# Reading a minibinder's interface with a Shewanella SMP-30 family protein

The target was an SMP-30/gluconolactonase/LRE family protein from Shewanella, or possibly one domain of it: MCENISISNGLCWSLDELTMYHADSPTHEIFQYDFDPNTASVSNKRSFVTTEQMIFPDGSEVDAAGYIWNARWGGGQVVRYRPNGQVYLTLTLPVTNATSIAIGGPNMDWLIITSAKHSLSAEQLSNESQAGDVFIYQLVGINGLQSPLAEISKIFT

The starting design was a 65-residue minibinder: MEVTVIANIKPGEKGEVPAEVYADDDDPAKKAIAYWDEDGDLRVRFFDEDGNEVEVPEYNVIIPL

Modelled complex:
């Protein structure tokens, strides 16, 4: 079983593992499924989120509060969705094509965002000097999925 | 009720920086500023839509590294 961070480029799971989310860029949709963790099977496919024309949902990740983060390729942003599919916050990037996200770092509190140069017009490339860069944000109060060892280290420091 | 602040503030940056506030629609906190205090800790001051300071006892922060 691979780590969720590397596999969750369009797949991630709710905290209780009873819902699977799948971002399907070509259809402008993030789907949700009932997930059986004992059999690794899915059922009851239905919409979680749709995106506008020209915005393609790409990489996804679930944080420790159960919110769903998605890179919005073509939209120049990463969005944190509530579990009910409502947008909670939007993080605007200085590039158009956000591709993937992960929450990691020493304390699972770095939001890591990848981007791409592919499909940018000549004008966009001249205006987006950071296209293709990785962007890192410090999260305070929001974490990725942490092991119990991180809590132990807080006690000893 | 969850309040999250996004501030484009660099480590050691002097002065106050405007910040975005994300909260439920009925939360009075609509605007914010962020700054580093004398101890190097990040502080945030919140304001309602009329510019009056409001207290937000607990909030999340997102800042660039």
């Amino acid at each position: 079983m691979c780590e969720n961070i590397s596999i969750s480029n369009g797949l991630c799971w709710s905290l209780d593992e009873l819902t699977m989310y799948h971002a399907d860029s070509p259809t402008h949709e993030i789907f949700q499924y009932d997930f059986d963790p004992n059999t690794a099977s899915v059922s009851n496919k239905r919409s979680f989120v749709t995106t506008e024309q020209m915005i393609f949902p790409d990489g996804s990740e679930v944080d420790a509060a159960g919110y769903i983060w998605n890179a919005r390729w073509g939209g120049g942003q990463v969005v944190r969705y509530r579990p009910n599919g409502q947008v909670y916050l939007t993080l605007t990037l200085p590039v158009t094509n956000a591709t993937s996200i992960a929450i990691g770092g020493p304390n699972m509190d770095w939001l890591i965002i990848t981007s791409a140069k592919h499909s940018l017009s000549a004008e966009q490339l001249s205006n987006e000097s950071q296209a293709g860069d990785v962007f890192i944000y410090q999260l305070v109060g929001i974490n990725g999925l942490q092991s119990p060892l991180a809590e132990i280290s807080k006690i000893f420091t | 009720m969850e309040v999250t602040v996004i501030a484009n503030i660099k480590p050691g940056e002097k002065g106050e920086v405007p910040a975005e506030v994300y909260a439920d629609d009925d939360d009075p906190a609509k605007k914010a500023i962020a700054y580093w205090d004398e101890d190097g800790d990040l502080r945030v001051r919140f304001f309602d839509e009329d510019g009056n300071e409001v207290e937000v006892p607990e909030y999340n922060v997102i800042i660039p590294l």

Every structure and binding effect described here was computed, not measured.

The binder's last strand and tail paired with a target strand, the backbones of Val61, Ile63 and Leu65 hydrogen-bonding to those of target Val140, Gln138 and Ile136. Binder Ile62 lay against target Leu89, Tyr137, Leu139 and Ile142. Alongside, binder Thr4, Ile6 and Tyr22 covered the target strand from Tyr88 to Leu91, while binder Glu2 and Asp24 formed salt bridges with target Arg80 and Arg82.

## 1. Glu2 to Asp and Glu20 to Asp

Two binder acids were shortened: Glu2, which paired with target Arg80 and lay against Tyr88, and Glu20, which grazed target Thr90. Compared with the starting design, the pair was predicted to reduce affinity sharply. No reliable pose emerged. Asp2 may have been too short for the salt bridge, but neither replacement was tested alone.

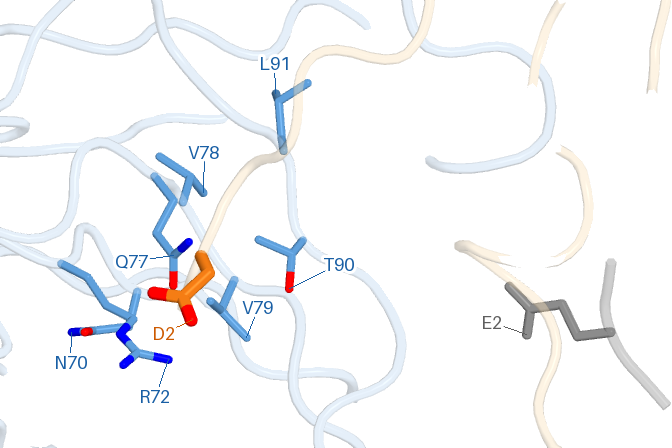
Glu2 to Asp laid onto the earlier pose, with the old side chain gray, the new one orange and target residues, including Val79, Thr90 and Leu91, blue. Here and below, any dashes link polar atoms that lie close in one sampled model; the text goes by what most predictions agree on, which may be fewer bonds.

## 2. Val3 to Asn and Asn60 to Gln

Val3 only brushed target Tyr88, while Asn60 rested on the target loop at Gly141 and Ile142. Adding these replacements was expected to make binding much weaker. The binder could not be placed with confidence, leaving no contacts to explain why.

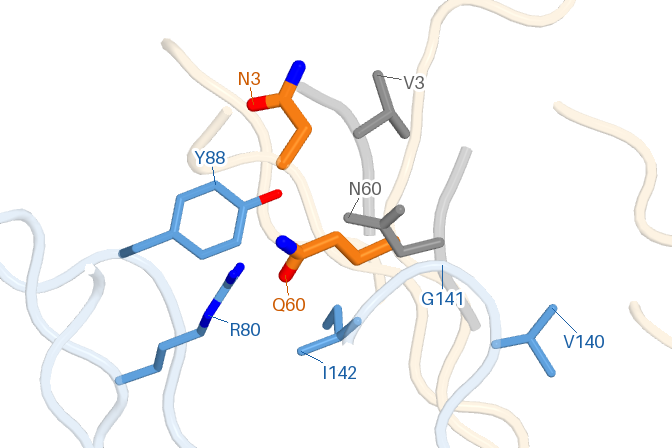
Asn60 to Gln and Val3 to Asn on the earlier pose, with target Tyr88, Gly141 and Ile142.

## 3. Tyr59 to His and Leu65 to Asn

Tyr59 scarcely met target Val140, whereas Leu65 nestled against target Trp110, Ile136 and Gln138. The prediction marked this design as strongly affinity-reducing, and its pose was uncertain. A polar amide might suit that largely hydrophobic patch poorly, although His59 could also have contributed.

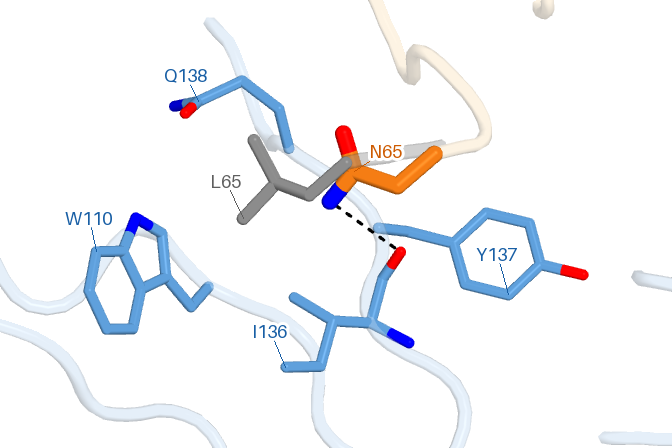
Leu65 to Asn, with target Trp110, Ile136 and Gln138.

## 4. Val3 to Met and Pro64 to Tyr

Larger side chains replaced Val3, at the edge of target Tyr88, and Pro64, which sat on target Tyr137. By the computation, they probably impaired binding severely. No dependable pose was found. Losing proline's backbone restraint beside the paired strand was one possible cause, and added bulk at either site another.

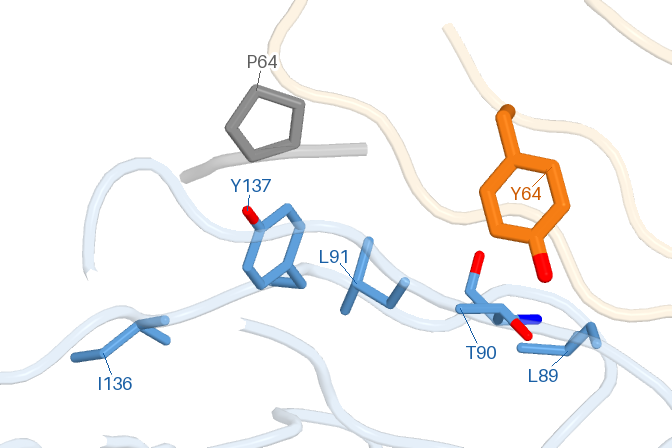
Pro64 to Tyr on the earlier pose, with target Leu91, Ile136 and Tyr137.

## 5. Lys10 to Pro and Tyr22 to Phe

Lys10 lay in a loop with no lasting target contact. Tyr22 leaned on target Leu89 and hydrogen-bonded to Tyr88 and the backbone of Thr90. The computed verdict was a gain, and this design became the current lead.

Phe22 kept the Leu89 contact and its backbone bond to Tyr88 but gave up the Thr90 bond, and binder Ile62 left target Ile142. Perhaps the hydroxyl had not repaid the cost of shedding water, or proline steadied the loop; the two effects could not be separated.

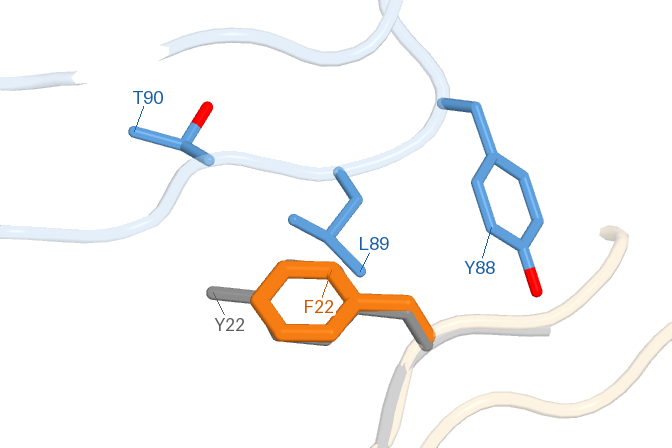
Tyr22 to Phe, with target Tyr88, Leu89 and Thr90.

## 6. Val3 to Met and Phe22 to Leu

Val3 skimmed target Tyr88, and Phe22 covered target Leu89. What the replacements did to modelled binding was weaken it greatly, with no trustworthy pose. Met3 had now appeared in two poor designs, but losing the aromatic ring at position 22 was also a plausible cause.

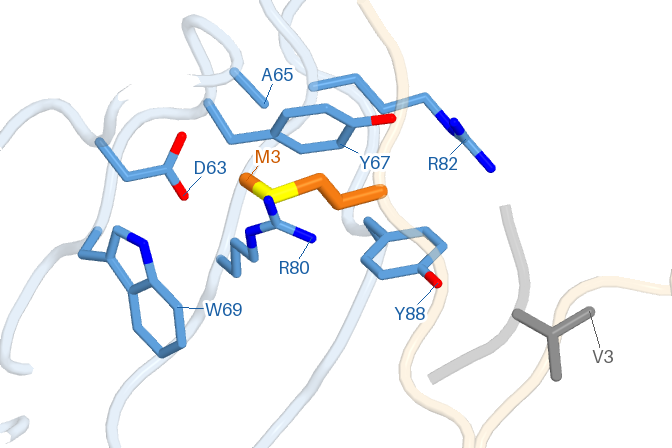
Val3 to Met on the earlier pose, with target Tyr67, Arg80, Arg82 and Tyr88.

## 7. Glu2 to Gln and Asn60 to His

In the current lead, Glu2 hydrogen-bonded to target Tyr67 as well as engaging Arg80 and Tyr88. Asn60 touched target Gly141 and Ile142. Against that lead, the design was predicted to lower affinity substantially.

Gln2 held Tyr88 but lost Arg80 and Tyr67, and His60 lost Ile142. New contacts from binder Leu42 and Ile63 to target Val140 apparently did not make up for the missing charge, the altered loop fit, or both.

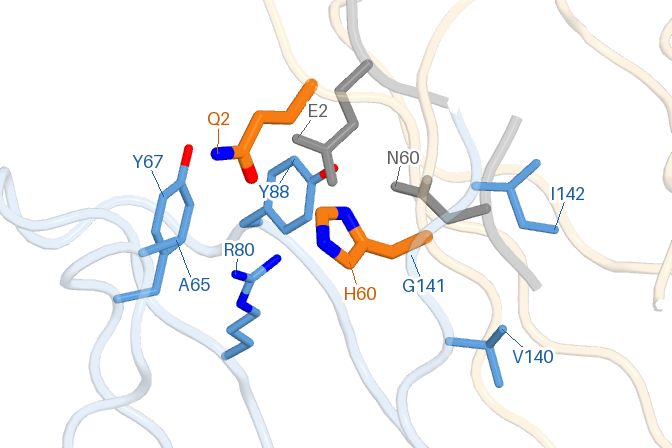
Asn60 to His and Glu2 to Gln, with target Tyr67, Arg80, Gly141 and Ile142.

## 8. Val61 to Leu

Val61 met target Val140 through both backbone pairing and packing. This single replacement was expected to make binding tighter, and it was carried forward. Leu61 made the same contacts, so they did not explain the gain, though its longer side chain may have fitted Val140 more closely.

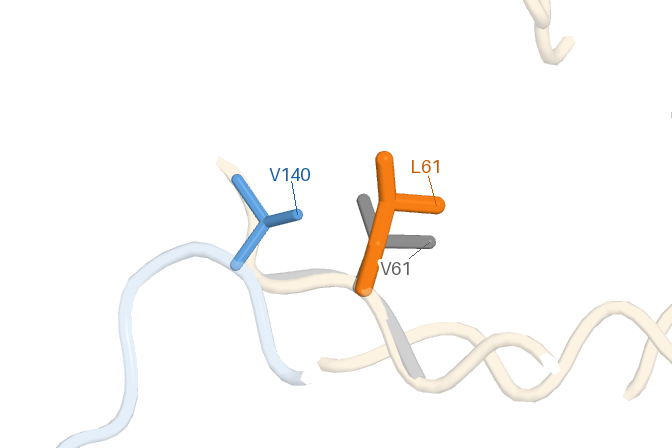
Val61 to Leu, with target Val140.

## 9. Leu61 to Ile and Ile63 to Tyr

Leu61 paired with and rested on target Val140, while Ile63 now held target Gln138 only through the backbone. The prediction classed the pair as affinity-enhancing, and both entered the current lead.

Ile61 retained its contacts, and Tyr63 added packing against Gln138. Binder Phe22 lost its backbone bond to target Tyr88, and Leu65 a contact with target Tyr137. A broad ring against the glutamine could explain the gain, but Tyr63 was not tested alone.

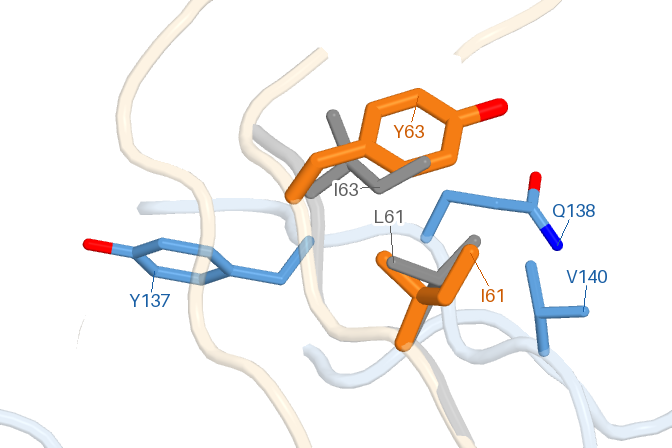
Leu61 to Ile and Ile63 to Tyr, with target Tyr137, Gln138 and Val140.

## 10. Val3 to Asn

Val3 still made only glancing contact with target Tyr88. As modelled, replacing it probably made little difference to binding, and the current lead stood.

Asn3 stayed peripheral, and binder Met1 reached target Arg82. Glu2's packing and Thr4's backbone bond to target Tyr88 both disappeared, suggesting that neither was essential. The result also cast suspicion on Gln60 in design 2, albeit in a different background.

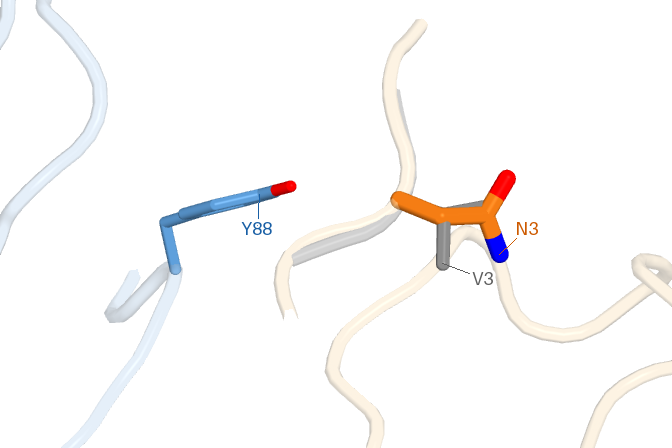
Val3 to Asn, with target Tyr88.

## 11. Phe22 to Leu and Tyr63 to Gln

Two binder rings were removed, Phe22 from target Leu89 and Tyr63 from target Gln138. The predicted verdict was a large loss.

Leu22 still touched Leu89, but Gln63 kept only its backbone bond. Binder Asp24 lost its salt bridge to target Arg82 and Thr4 its backbone bond to Tyr88, although Ile62 gained target Leu91. Either ring, or both, may have helped seat the binder.

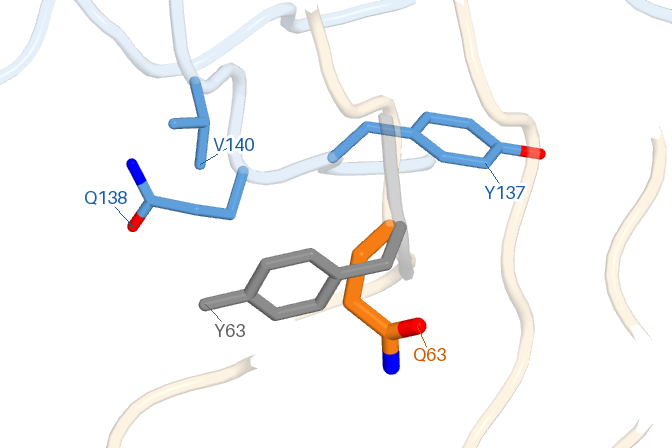
Tyr63 to Gln, with target Tyr137, Gln138 and Val140.

## 12. Leu65 to Tyr

The terminal leucine lay against target Trp110 and Gln138, its backbone bonded to Ile136. The replacement's effect on computed binding was to weaken it drastically. No convincing pose remained, and the likeliest reading was that tyrosine was too large or too polar for this spot.

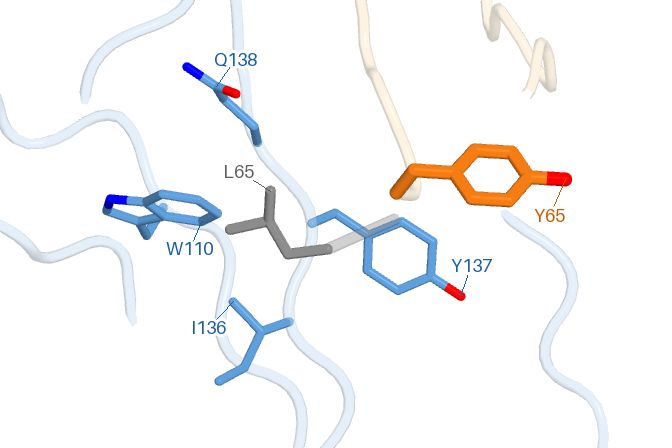
Leu65 to Tyr, with target Trp110, Ile136 and Gln138.

## 13. Glu2 to Met and Asn60 to Thr

Glu2 engaged target Tyr67, Arg80 and Tyr88, and Asn60 met target Gly141 and Ile142. Relative to the current lead, these replacements were predicted to reduce affinity.

Thr60 preserved both loop contacts. Met2 kept only its backbone bond to Tyr88, while binder Thr4 lost its own. The missing carboxylate seemed the likelier cause, though threonine could not be excluded.

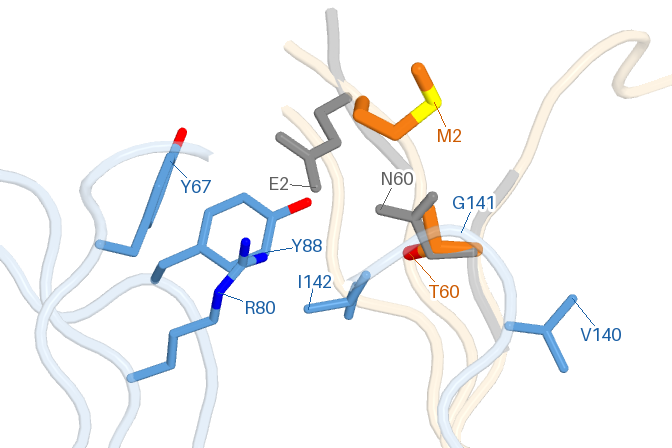
Asn60 to Thr and Glu2 to Met, with target Tyr67, Arg80, Gly141 and Ile142.

## 14. Phe22 to Tyr and Ile61 to Gly

Phe22, on target Leu89, regained its hydroxyl, and Ile61, on target Val140, was stripped of its side chain. Together they were expected to make binding far weaker, and the pose was unresolved. Since the starting design had accommodated Tyr22, glycine was the stronger suspect, as it removes packing and tends to loosen a strand.

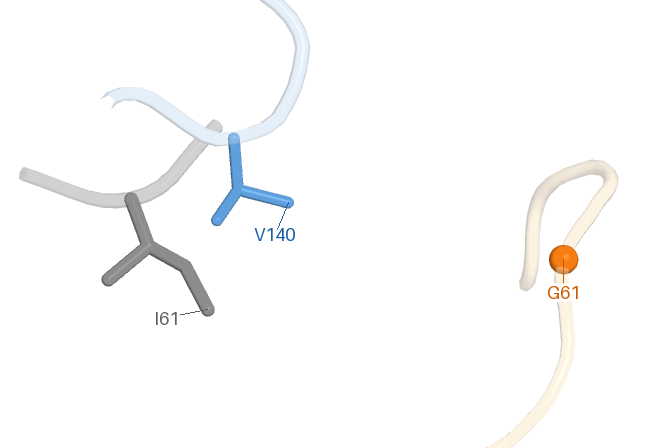
Ile61 to Gly on the earlier pose, with target Val140.

## 15. Glu49 to Lys and Ile61 to Val

Glu49 sat in a loop without a persistent target partner, and Ile61 lay on target Val140. The prediction was roughly affinity-neutral, so neither replacement was kept. Lys49 found no steady partner either, and Val61 preserved both pairing and packing. A smaller branched side chain apparently sufficed in this background.

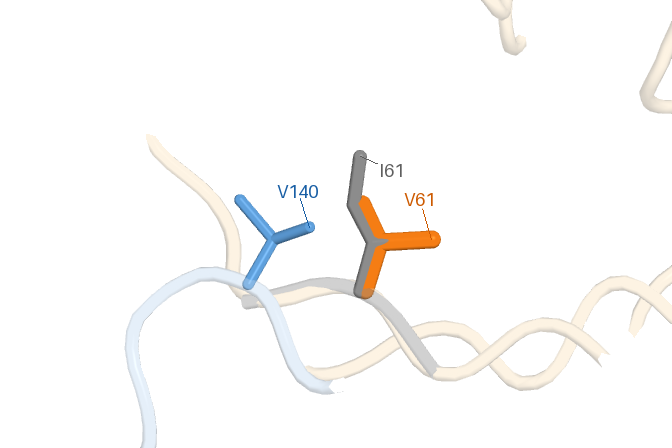
Ile61 to Val, with target Val140.

## 16. Tyr63 to Phe and Leu65 to Phe

Tyr63 rested on target Gln138, and Leu65 on both Gln138 and Trp110. According to the prediction, the two phenylalanines probably impaired binding.

Both positions kept their contacts, and Phe65 even added packing against target Ile136, so the contacts gave no explanation. A poor fit for rings at position 65 would agree with design 12, but the lost hydroxyl at 63 might also have mattered.

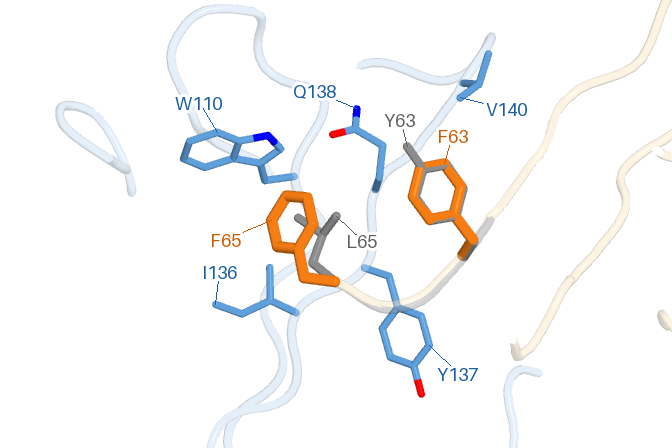
Leu65 to Phe and Tyr63 to Phe, with target Trp110, Ile136 and Gln138.

## 17. Glu2 to Ile and Phe22 to Asp

This design removed the acid that met target Arg80 and Tyr67 and put one where Phe22 covered target Leu89. The computed verdict was a heavy loss.

Ile2 retained only its backbone bond to target Tyr88, and Asp22 still touched Leu89. Binder Ile6 left target Leu91, and Thr4 lost its backbone bond to Tyr88. Breaking a salt bridge and placing charge against a leucine could each have been costly.

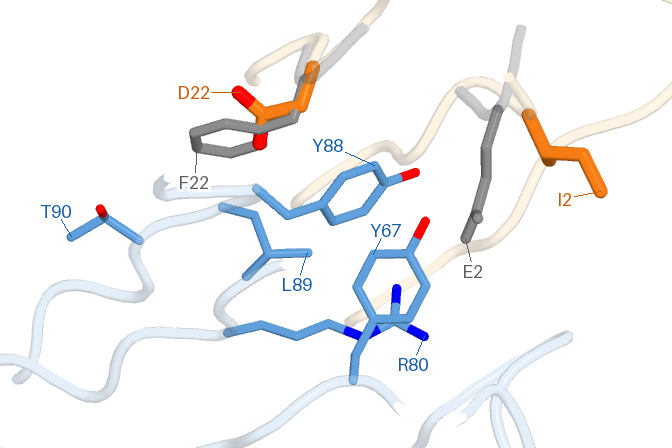
Glu2 to Ile and Phe22 to Asp, with target Tyr67, Arg80, Tyr88 and Leu89.

## 18. Glu2 to Lys and Ile62 to Val

Glu2 paired with target Arg80, while Ile62 sat among target Leu89, Tyr137 and Leu139. What these replacements did to predicted binding was weaken it.

Lys2 kept just its backbone bond to target Tyr88, Thr4 lost its own, and Val62 no longer reached Leu89. Binder Met1 and Ile6 picked up target Tyr88 and Leu89, respectively. Charge reversal near the arginine and thinner hydrophobic packing were both plausible causes.

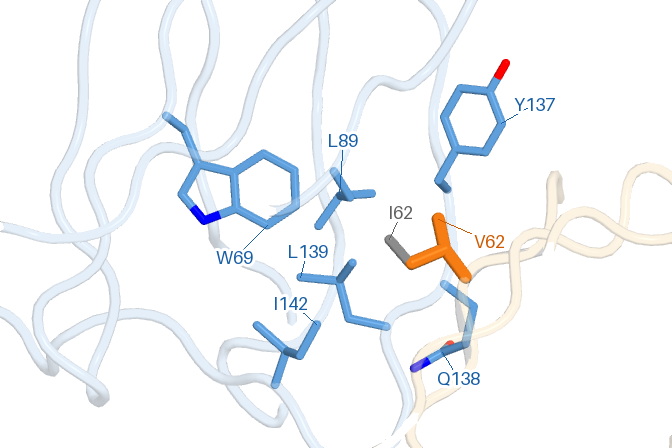
Ile62 to Val, with target Leu89, Tyr137 and Leu139.

## The final design

Design 9 was the best overall, predicted to bind far better than the start. It carried Lys10 to Pro, Tyr22 to Phe, Val61 to Ile (by way of Leu) and Ile63 to Tyr.

Its sequence was: MEVTVIANIPPGEKGEVPAEVFADDDDPAKKAIAYWDEDGDLRVRFFDEDGNEVEVPEYNIIYPL

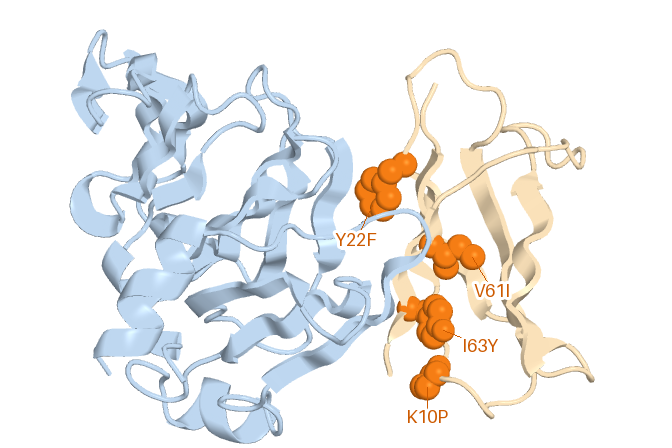
The whole final complex, with the target pale blue, the binder pale orange and side chains that differ from the start as orange spheres.

## What this target wants from a binder

The predictions favored a binder strand paired along target Ile136 to Val140. Its preferred side chains were a branched hydrophobe at 61 against target Val140, isoleucine at 62 reaching Leu89, Tyr137 and Leu139, tyrosine at 63 over Gln138, proline at 64 on Tyr137, and leucine at 65 beside Trp110. Of these positions, only 61 and 65 were tested by single replacements.

Across the rest of the interface, the favored designs had glutamate at binder position 2 for target Arg80 and Tyr67, phenylalanine at 22 on target Leu89, and asparagine at 60 against the target loop. Those preferences rested on paired replacements, as did the proline at 10. Binder Thr4, Ile6 and Asp24 also made contacts but were never varied.

The predictions argued against tyrosine at 65 and, less directly, against asparagine or phenylalanine there, glycine at 61, replacing Glu2, or removing the rings at 22 and 63.